Interviewer: The target is a DUF2199 domain-containing protein from Rhodospirillales.

Target sequence: MALSWLTAGSDPFKPFEFQCDLCGDLHKGSPSFANDAPYSYYRLTKSERTTQAQLTEDTCVINGESFFIRATLEIPIDDAEDPFCWGVWVSQSEKSFNRYIDTFHENQAEDGSFGWLAVTMPGYKRTGEGEPLEHLACNVEWQDKGTRPLVFPHECDHPLYGDVVDGISWDRAVELAKQILHP

Starting minibinder: MKLTEEEVEKMSREEILELLAELKQRYPGSKIPPLKRDSPIFRKYAVRRLLRILRFIEKEEEKQ

Co-folded model of the target and the binder:
Amino acid sequence: MALSWLTAGSDPFKPFEFQCDLCGDLHKGSPSFANDAPYSYYRLTKSERTTQAQLTEDTCVINGESFFIRATLEIPIDDAEDPFCWGVWVSQSEKSFNRYIDTFHENQAEDGSFGWLAVTMPGYKRTGEGEPLEHLACNVEWQDKGTRPLVFPHECDHPLYGDVVDGISWDRAVELAKQILHP
Amino acid sequence: MKLTEEEVEKMSREEILELLAELKQRYPGSKIPPLKRDSPIFRKYAVRRLLRILRFIEKEEEKQ
Repeated sequence: MALSWLTAGSDPFKPFEFQCDLCGDLHKGSPSFANDAPYSYYRLTKSERTTQAQLTEDTCVINGESFFIRATLEIPIDDAEDPFCWGVWVSQSEKSFNRYIDTFHENQAEDGSFGWLAVTMPGYKRTGEGEPLEHLACNVEWQDKGTRPLVFPHECDHPLYGDVVDGISWDRAVELAKQILHP
Repeated sequence: MKLTEEEVEKMSREEILELLAELKQRYPGSKIPPLKRDSPIFRKYAVRRLLRILRFIEKEEEKQ
């Protein structure tokens, strides 16, 4: 009985919200931010997007050589019921991409892949000139149909790893939300 | 009375899973990450998330 020393009490987790001092609005619910495409797609000119890329809500293929899937990276917020949710893109080997597509209509929740994070994220600095967010290595955990994969960075020095594994403070989540809402 | 990081690190994967399941049932606002048996990365996530949840619960109990 590892929890016998805990007393019965109210659930300490509560819905995230904050009063924004920049716009005056009360923002309810944990914040989110989503990239509509991987960083490599945004580097293409409009002509190159038409001739070299195929982008859907959940997949991106560039030059038939670079493969990406849409996923979710969750950062826990202290005291909050729900995490800060980030819509991200991760690179995939062709083999993993094809397996993801071929099994898309099945329950994928016991399957997964490896991938490199392929987005920029407000509030997280890139290191290295002109690169996406550090080429962070991630486990990509596939989910049941209708749910995007979850992304779990491998241990590294980048602060994103620590934030995903340990969470962020309520105040830090407010500061990030302000940056997203008032860039 | 409190579990320490060293104590949690000594626990088996099955003991950690049972503890996380109990916390989820008792505190539904806690967010338990998926835990794959053959992924060392997810053991680290499970340990850190377990300790984070316990610290928040203990902090709230001290206020009462």

Designer: Every structure and change in binding discussed here is a prediction, not a measurement.

Interviewer: The first variant is P28W with I41S. The binder's loop residue Pro28 grazes target Asp11, and Ile41, in helix 3, grazes target Asn139, Pro153 and His154. What do you predict for complex formation?

Designer: It is predicted to be strongly disfavoured, with no reliable pose. Such light contacts don't explain the loss, and the starting sequence remains the working design.

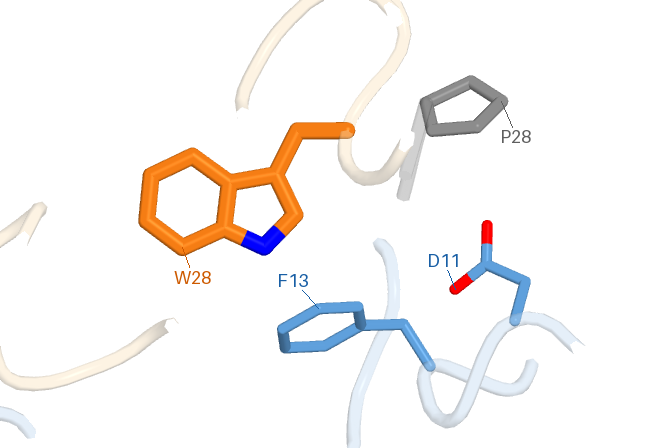
P28W laid onto the earlier pose near Asp11 and Phe13, with the old side chain gray, the new one orange and target residues blue. In every panel, a dashed line is a polar contact in that particular model; only those that persist from model to model count as bonds in the text.

Interviewer: Binder Ser39 hydrogen-bonds to target Asn139, and Lys44 forms a salt bridge with target Glu155. What happens with S39N and K44D?

Designer: Predicted binding is roughly unchanged, so neither is kept. Asn39 only brushes the target and Asp44 makes no lasting contact, suggesting those polar links are dispensable.

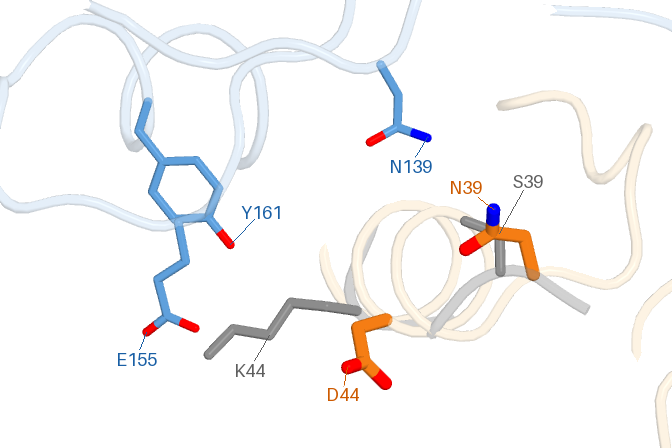
S39N and K44D with target Asn139, Glu155 and Tyr161.

Interviewer: Binder Phe42 has no stable target contact. Arg52, in helix 3, bridges to target Asp78 and hydrogen-bonds to the backbone of Ile77 and Asp166. Do F42Y and R52E help or harm?

Designer: They harm predicted binding badly, leaving the pose uncertain. Glutamate may be repelled by those aspartates, though F42Y could contribute.

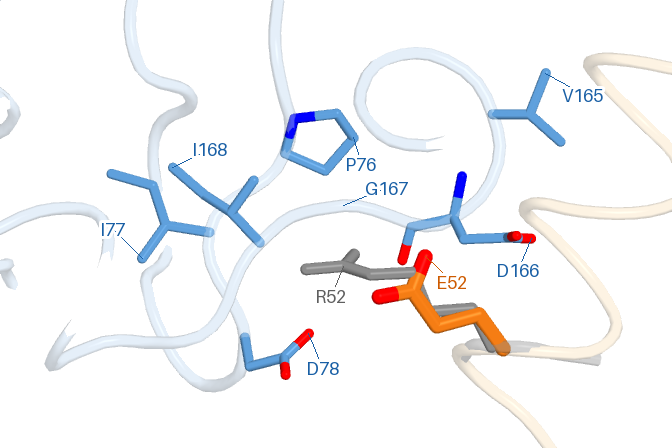
R52E with target Ile77, Asp78 and Asp166.

Interviewer: The binder's loop residue Tyr27 rests on target Pro12, and terminal Gln64 skims target Ser10. Is the Y27S, Q64E variant a stronger binder?

Designer: No, it's predicted to be weaker, with no dependable pose. Losing an aromatic ring against proline is a plausible cause.

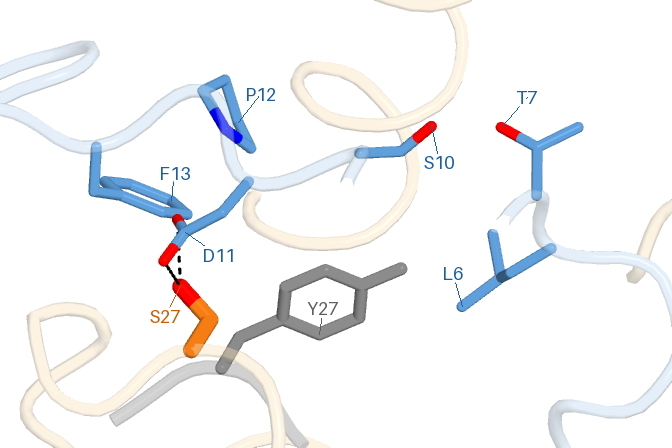
Y27S with target Asp11, Pro12 and Phe13.

Interviewer: Binder Met1 makes a backbone hydrogen bond to target Trp5, and Arg52 pairs with target Asp78. What's the prediction for M1G with R52Q?

Designer: Complex formation is predicted to be heavily disfavoured, and the placement is unclear. Glutamine can hydrogen-bond but cannot form a salt bridge, which may matter here.

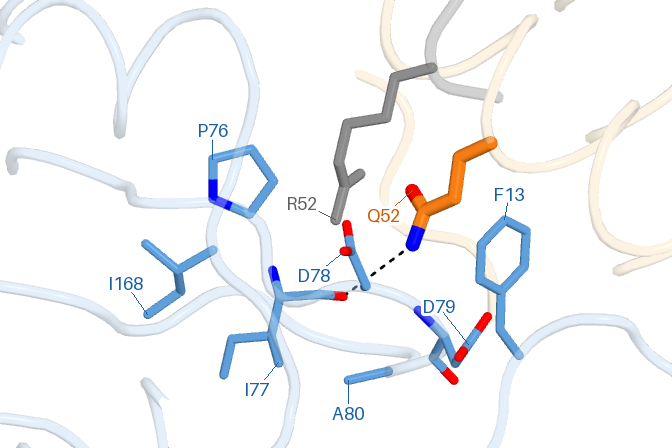
R52Q with target Ile77, Asp78 and Asp79.

Interviewer: Glu22 and Leu23, in the binder's helix 2, both lie against target Leu3. What if we go with E22Y and L23H?

Designer: Predicted binding gets weaker, without a trustworthy pose. A more polar histidine may suit that greasy contact poorly, or tyrosine may crowd it.

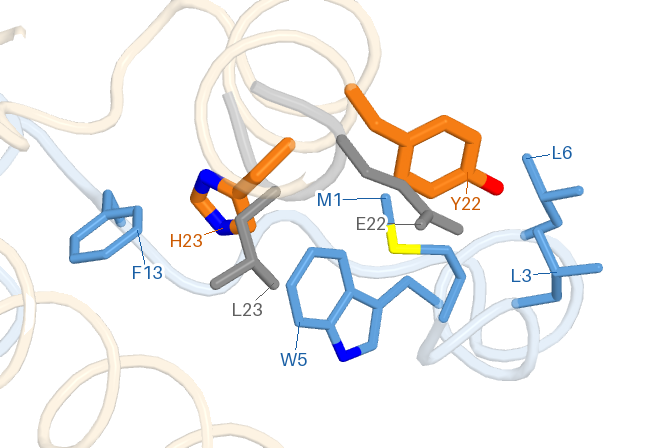
E22Y and L23H with target Leu3, Trp5 and Leu6.

Interviewer: Binder Ile41 sits lightly by target Asn139, Pro153 and His154, while Glu61, in helix 3, hydrogen-bonds to target Thr7. Plainly, do I41N and E61S help or harm?

Designer: Harm, greatly, in the prediction, and no pose is convincing. Both variants with a polar residue at 41 fare badly, hinting that its hydrophobicity matters, though neither isolates it.

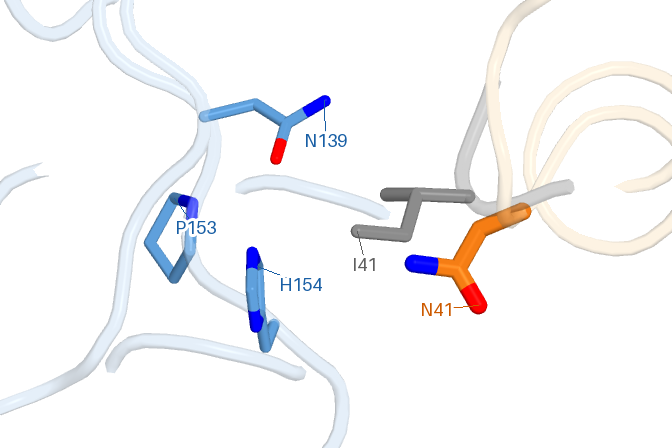
I41N laid onto the earlier pose beside target Asn139, Pro153 and His154.

Interviewer: Binder Arg26 touches target Leu3 and hydrogen-bonds to its backbone; Arg52 bridges to target Asp78. Does R26K with R52Y bind more strongly?

Designer: No, it's predicted to be much weaker, with no settled pose. Both lose a guanidinium group, which donates hydrogen bonds well, and position 52 also loses its charge.

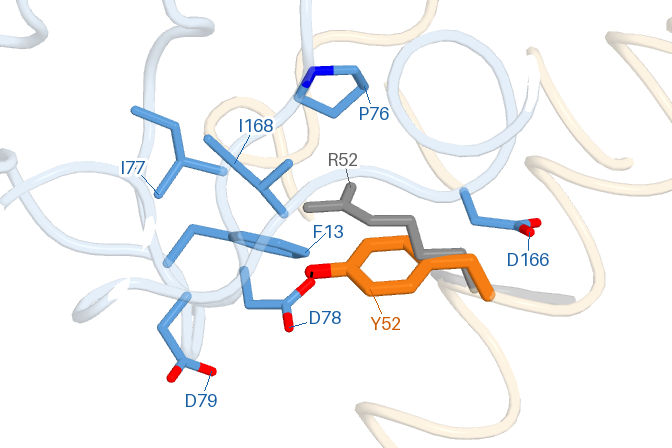
R52Y with target Asp78, Asp79 and Asp166.

Interviewer: The backbone of binder Gly29 hydrogen-bonds to target Asp11, and Phe56, in helix 3, leans on target Phe13. Predict the outcome of G29D with F56R.

Designer: Complex formation is predicted to be about the same, so the working design stays. Asp29 grazes target Glu81, Arg56 bridges to target Asp79, and binder Ile53 now meets Phe13. These gains may offset hydrogen bonds lost at binder Lys36, Ser39 and Arg49.

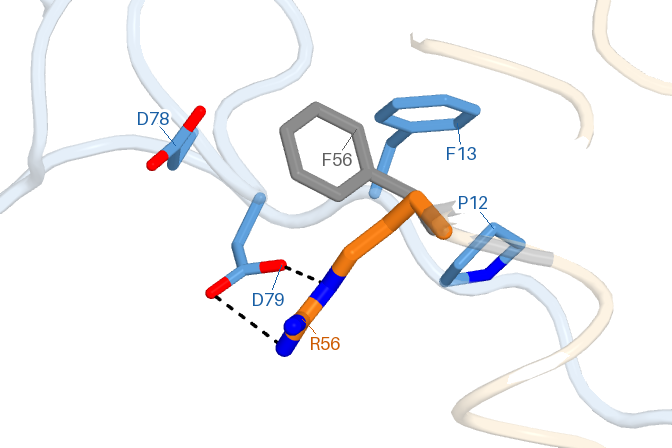
F56R with target Phe13 and Asp79.

Interviewer: Leu19, in the binder's helix 2, touches target Ala2 and Leu3, and Gly29 bonds to target Asp11. What happens with L19Y and G29W?

Designer: Predicted binding gets far weaker, and the pose is unresolved. Either large ring might be too bulky for its site.

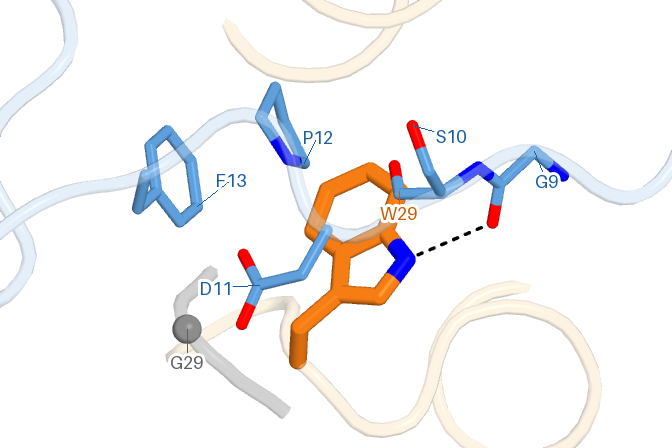
G29W with target Asp11, Pro12 and Phe13.

Interviewer: Binder Pro28 brushes target Asp11, and Arg52 sits between target Asp78 and Asp166. Do P28R and R52Q help or harm?

Designer: They harm predicted binding, with no reliable placement. An arginine added elsewhere apparently doesn't replace the one at 52.

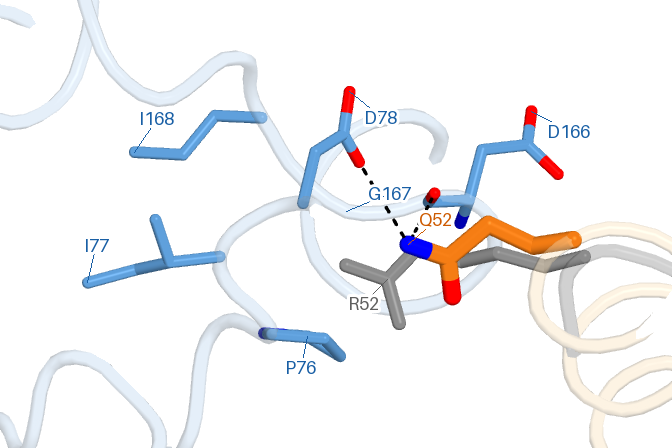
R52Q with target Asp78 and Asp166.

Interviewer: In the binder's loop, Pro34 rests on target Leu150, while Leu35 makes no persistent contact. Is the P34L, L35P variant stronger?

Designer: Yes, it's predicted to be much stronger and becomes the working design. Leu34 only skims target Glu141 and Phe152, but Pro35 settles on Phe152, and binder Pro33 reaches target Glu74. Moving the proline probably reshapes the loop to fit, though the two mutations can't be separated.

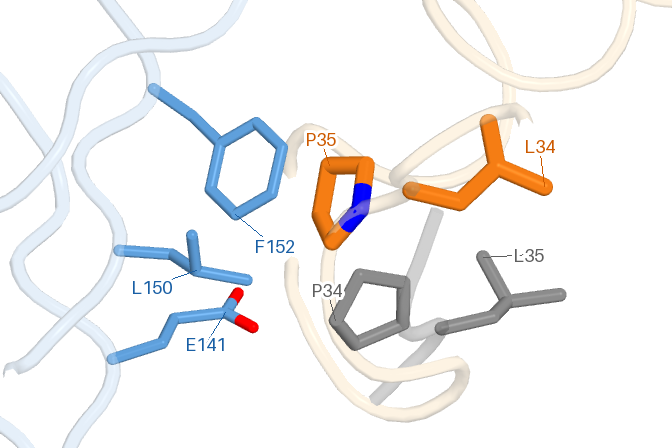
P34L and L35P with target Glu141, Leu150 and Phe152.

Interviewer: Binder Gly29 bonds to target Asp11. Tyr45, in helix 3, nestles among target Phe152, Tyr161, Val164 and Val165, hydrogen-bonding to Pro153's backbone. What do you predict for G29D with Y45W?

Designer: Complex formation is predicted to be sharply disfavoured, with no credible pose. G29D was tolerated in another combination, so suspicion falls on tryptophan, which is larger and lacks tyrosine's hydroxyl.

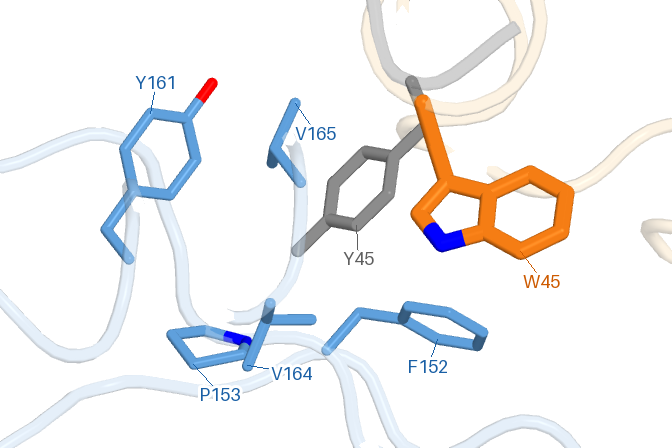
Y45W with target Phe152, Pro153, Tyr161, Val164 and Val165.

Interviewer: Binder Gly29 still bonds to target Asp11, and Glu61 touches target Leu6 and hydrogen-bonds to Thr7's backbone. What happens with G29N and E61M?

Designer: Predicted binding improves, and both join the working design. Asn29 lies against target Glu81, and Met61 against Leu6 and Thr7. Binder Lys31 switches its salt bridge from target Asp82 to Glu74. Methionine plausibly suits the hydrophobic Leu6, but the loop's rearrangement could matter as much.

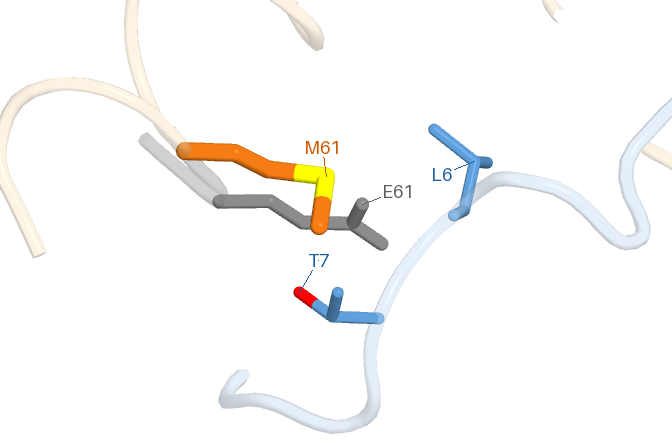
E61M with target Leu6 and Thr7.

Interviewer: Binder Lys2 touches target Trp5. The loop's Lys36 hydrogen-bonds to target Glu141 and the backbone of Ala109 and Trp142. Do K2P and K36F help or harm?

Designer: They do severe harm to predicted binding. Pro2 keeps the Trp5 contact, but Phe36 merely grazes Glu141. Its ring cannot donate lysine's hydrogen bonds, which is the likelier cause.

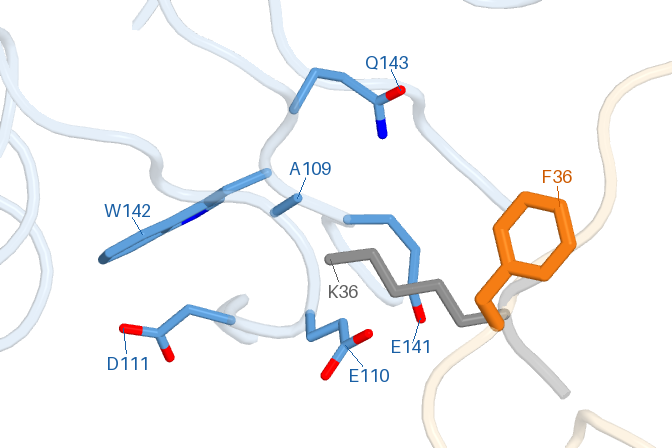
K36F with target Ala109, Glu141 and Trp142.

Interviewer: Binder Ser30 touches target Phe13. Lys31 bridges to target Glu74, bonds backbone to backbone with Glu81 and touches Pro83. Is the S30G, K31Y variant stronger?

Designer: No, it's predicted to be far weaker, and the pose changes. Gly30 makes a backbone hydrogen bond with target Glu155, and Tyr31 meets target Asn139 and His154. Lost charge and added flexibility may unseat the loop.

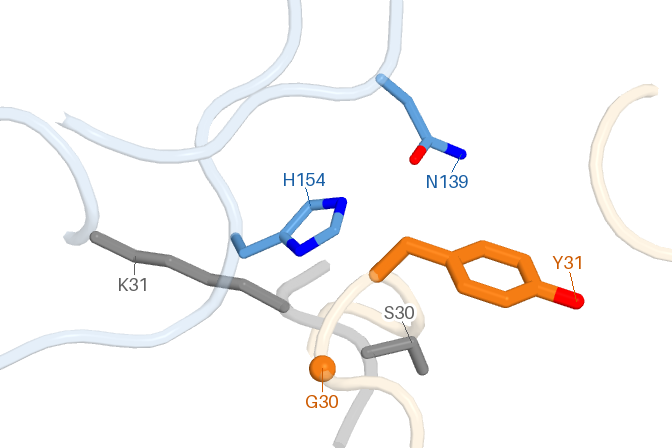
S30G and K31Y by target Asn139 and His154, with the old binder laid onto the new pose.

Interviewer: Binder Lys36 bonds to target Ala109, Glu141 and Trp142, while Arg52 bridges to target Asp78 and touches Asp166. Predict the outcome of K36F with R52Q.

Designer: Complex formation is predicted to be strongly disfavoured. Phe36 rests on target Glu110, and Gln52 hydrogen-bonds to Asp166's backbone. Removing positive charges from beside acidic patches probably explains it.

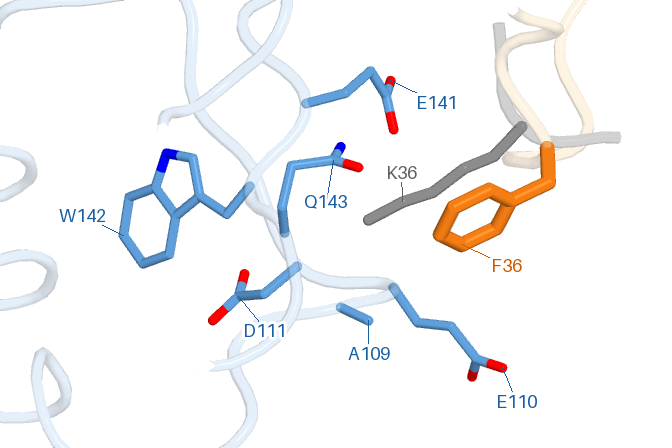
K36F with target Ala109, Glu110, Glu141 and Trp142.

Interviewer: Binder Arg52 pairs with target Asp78, and Ile57, in helix 3, touches target Leu6 and Phe13. What happens with R52Q and I57V?

Designer: Predicted binding gets weaker. Gln52 hydrogen-bonds to Asp78 and Asp166's backbone, and the shorter Val57 keeps Leu6 but loses Phe13. Either the missing charge or the reduced packing could be responsible.

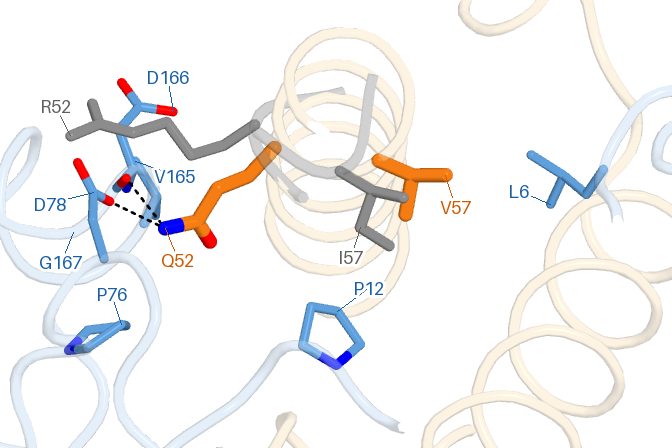
R52Q and I57V with target Leu6, Asp78 and Asp166.

Interviewer: Which design is best overall?

Designer: The one carrying G29N, P34L, L35P and E61M. It is predicted to bind far better than the start, with a confidently modelled interface.

Final sequence: MKLTEEEVEKMSREEILELLAELKQRYPNSKIPLPKRDSPIFRKYAVRRLLRILRFIEKEMEKQ

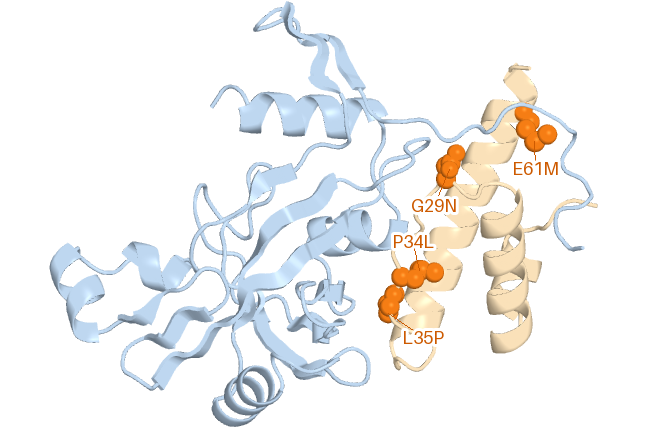
The final complex, target pale blue and binder pale orange, with side chains that differ from the start as orange spheres.

Interviewer: What does this target want from a binder?

Designer: Mutations came in pairs, so single-position lessons are inferences. The predictions favor binder Tyr45 in the hydrophobic patch around target Phe152, with Leu34 and Pro35 shaping the neighbouring loop. They favor nonpolar contact with the target's N-terminal stretch, from Leu3 to Phe13, through binder Leu19, Leu23, Tyr27, Ile57 and Met61, along with Asn29 beside target Glu81.

They also favor positive side chains at particular sites: binder Arg52 by target Asp78 and Asp166, Lys31 by Glu74, and Lys36 by Glu141 and the nearby backbone. Binder positions 39, 44 and 56 look more forgiving. The predictions argue against replacing those positive residues, putting tryptophan at 29 or 45, or making position 41 polar.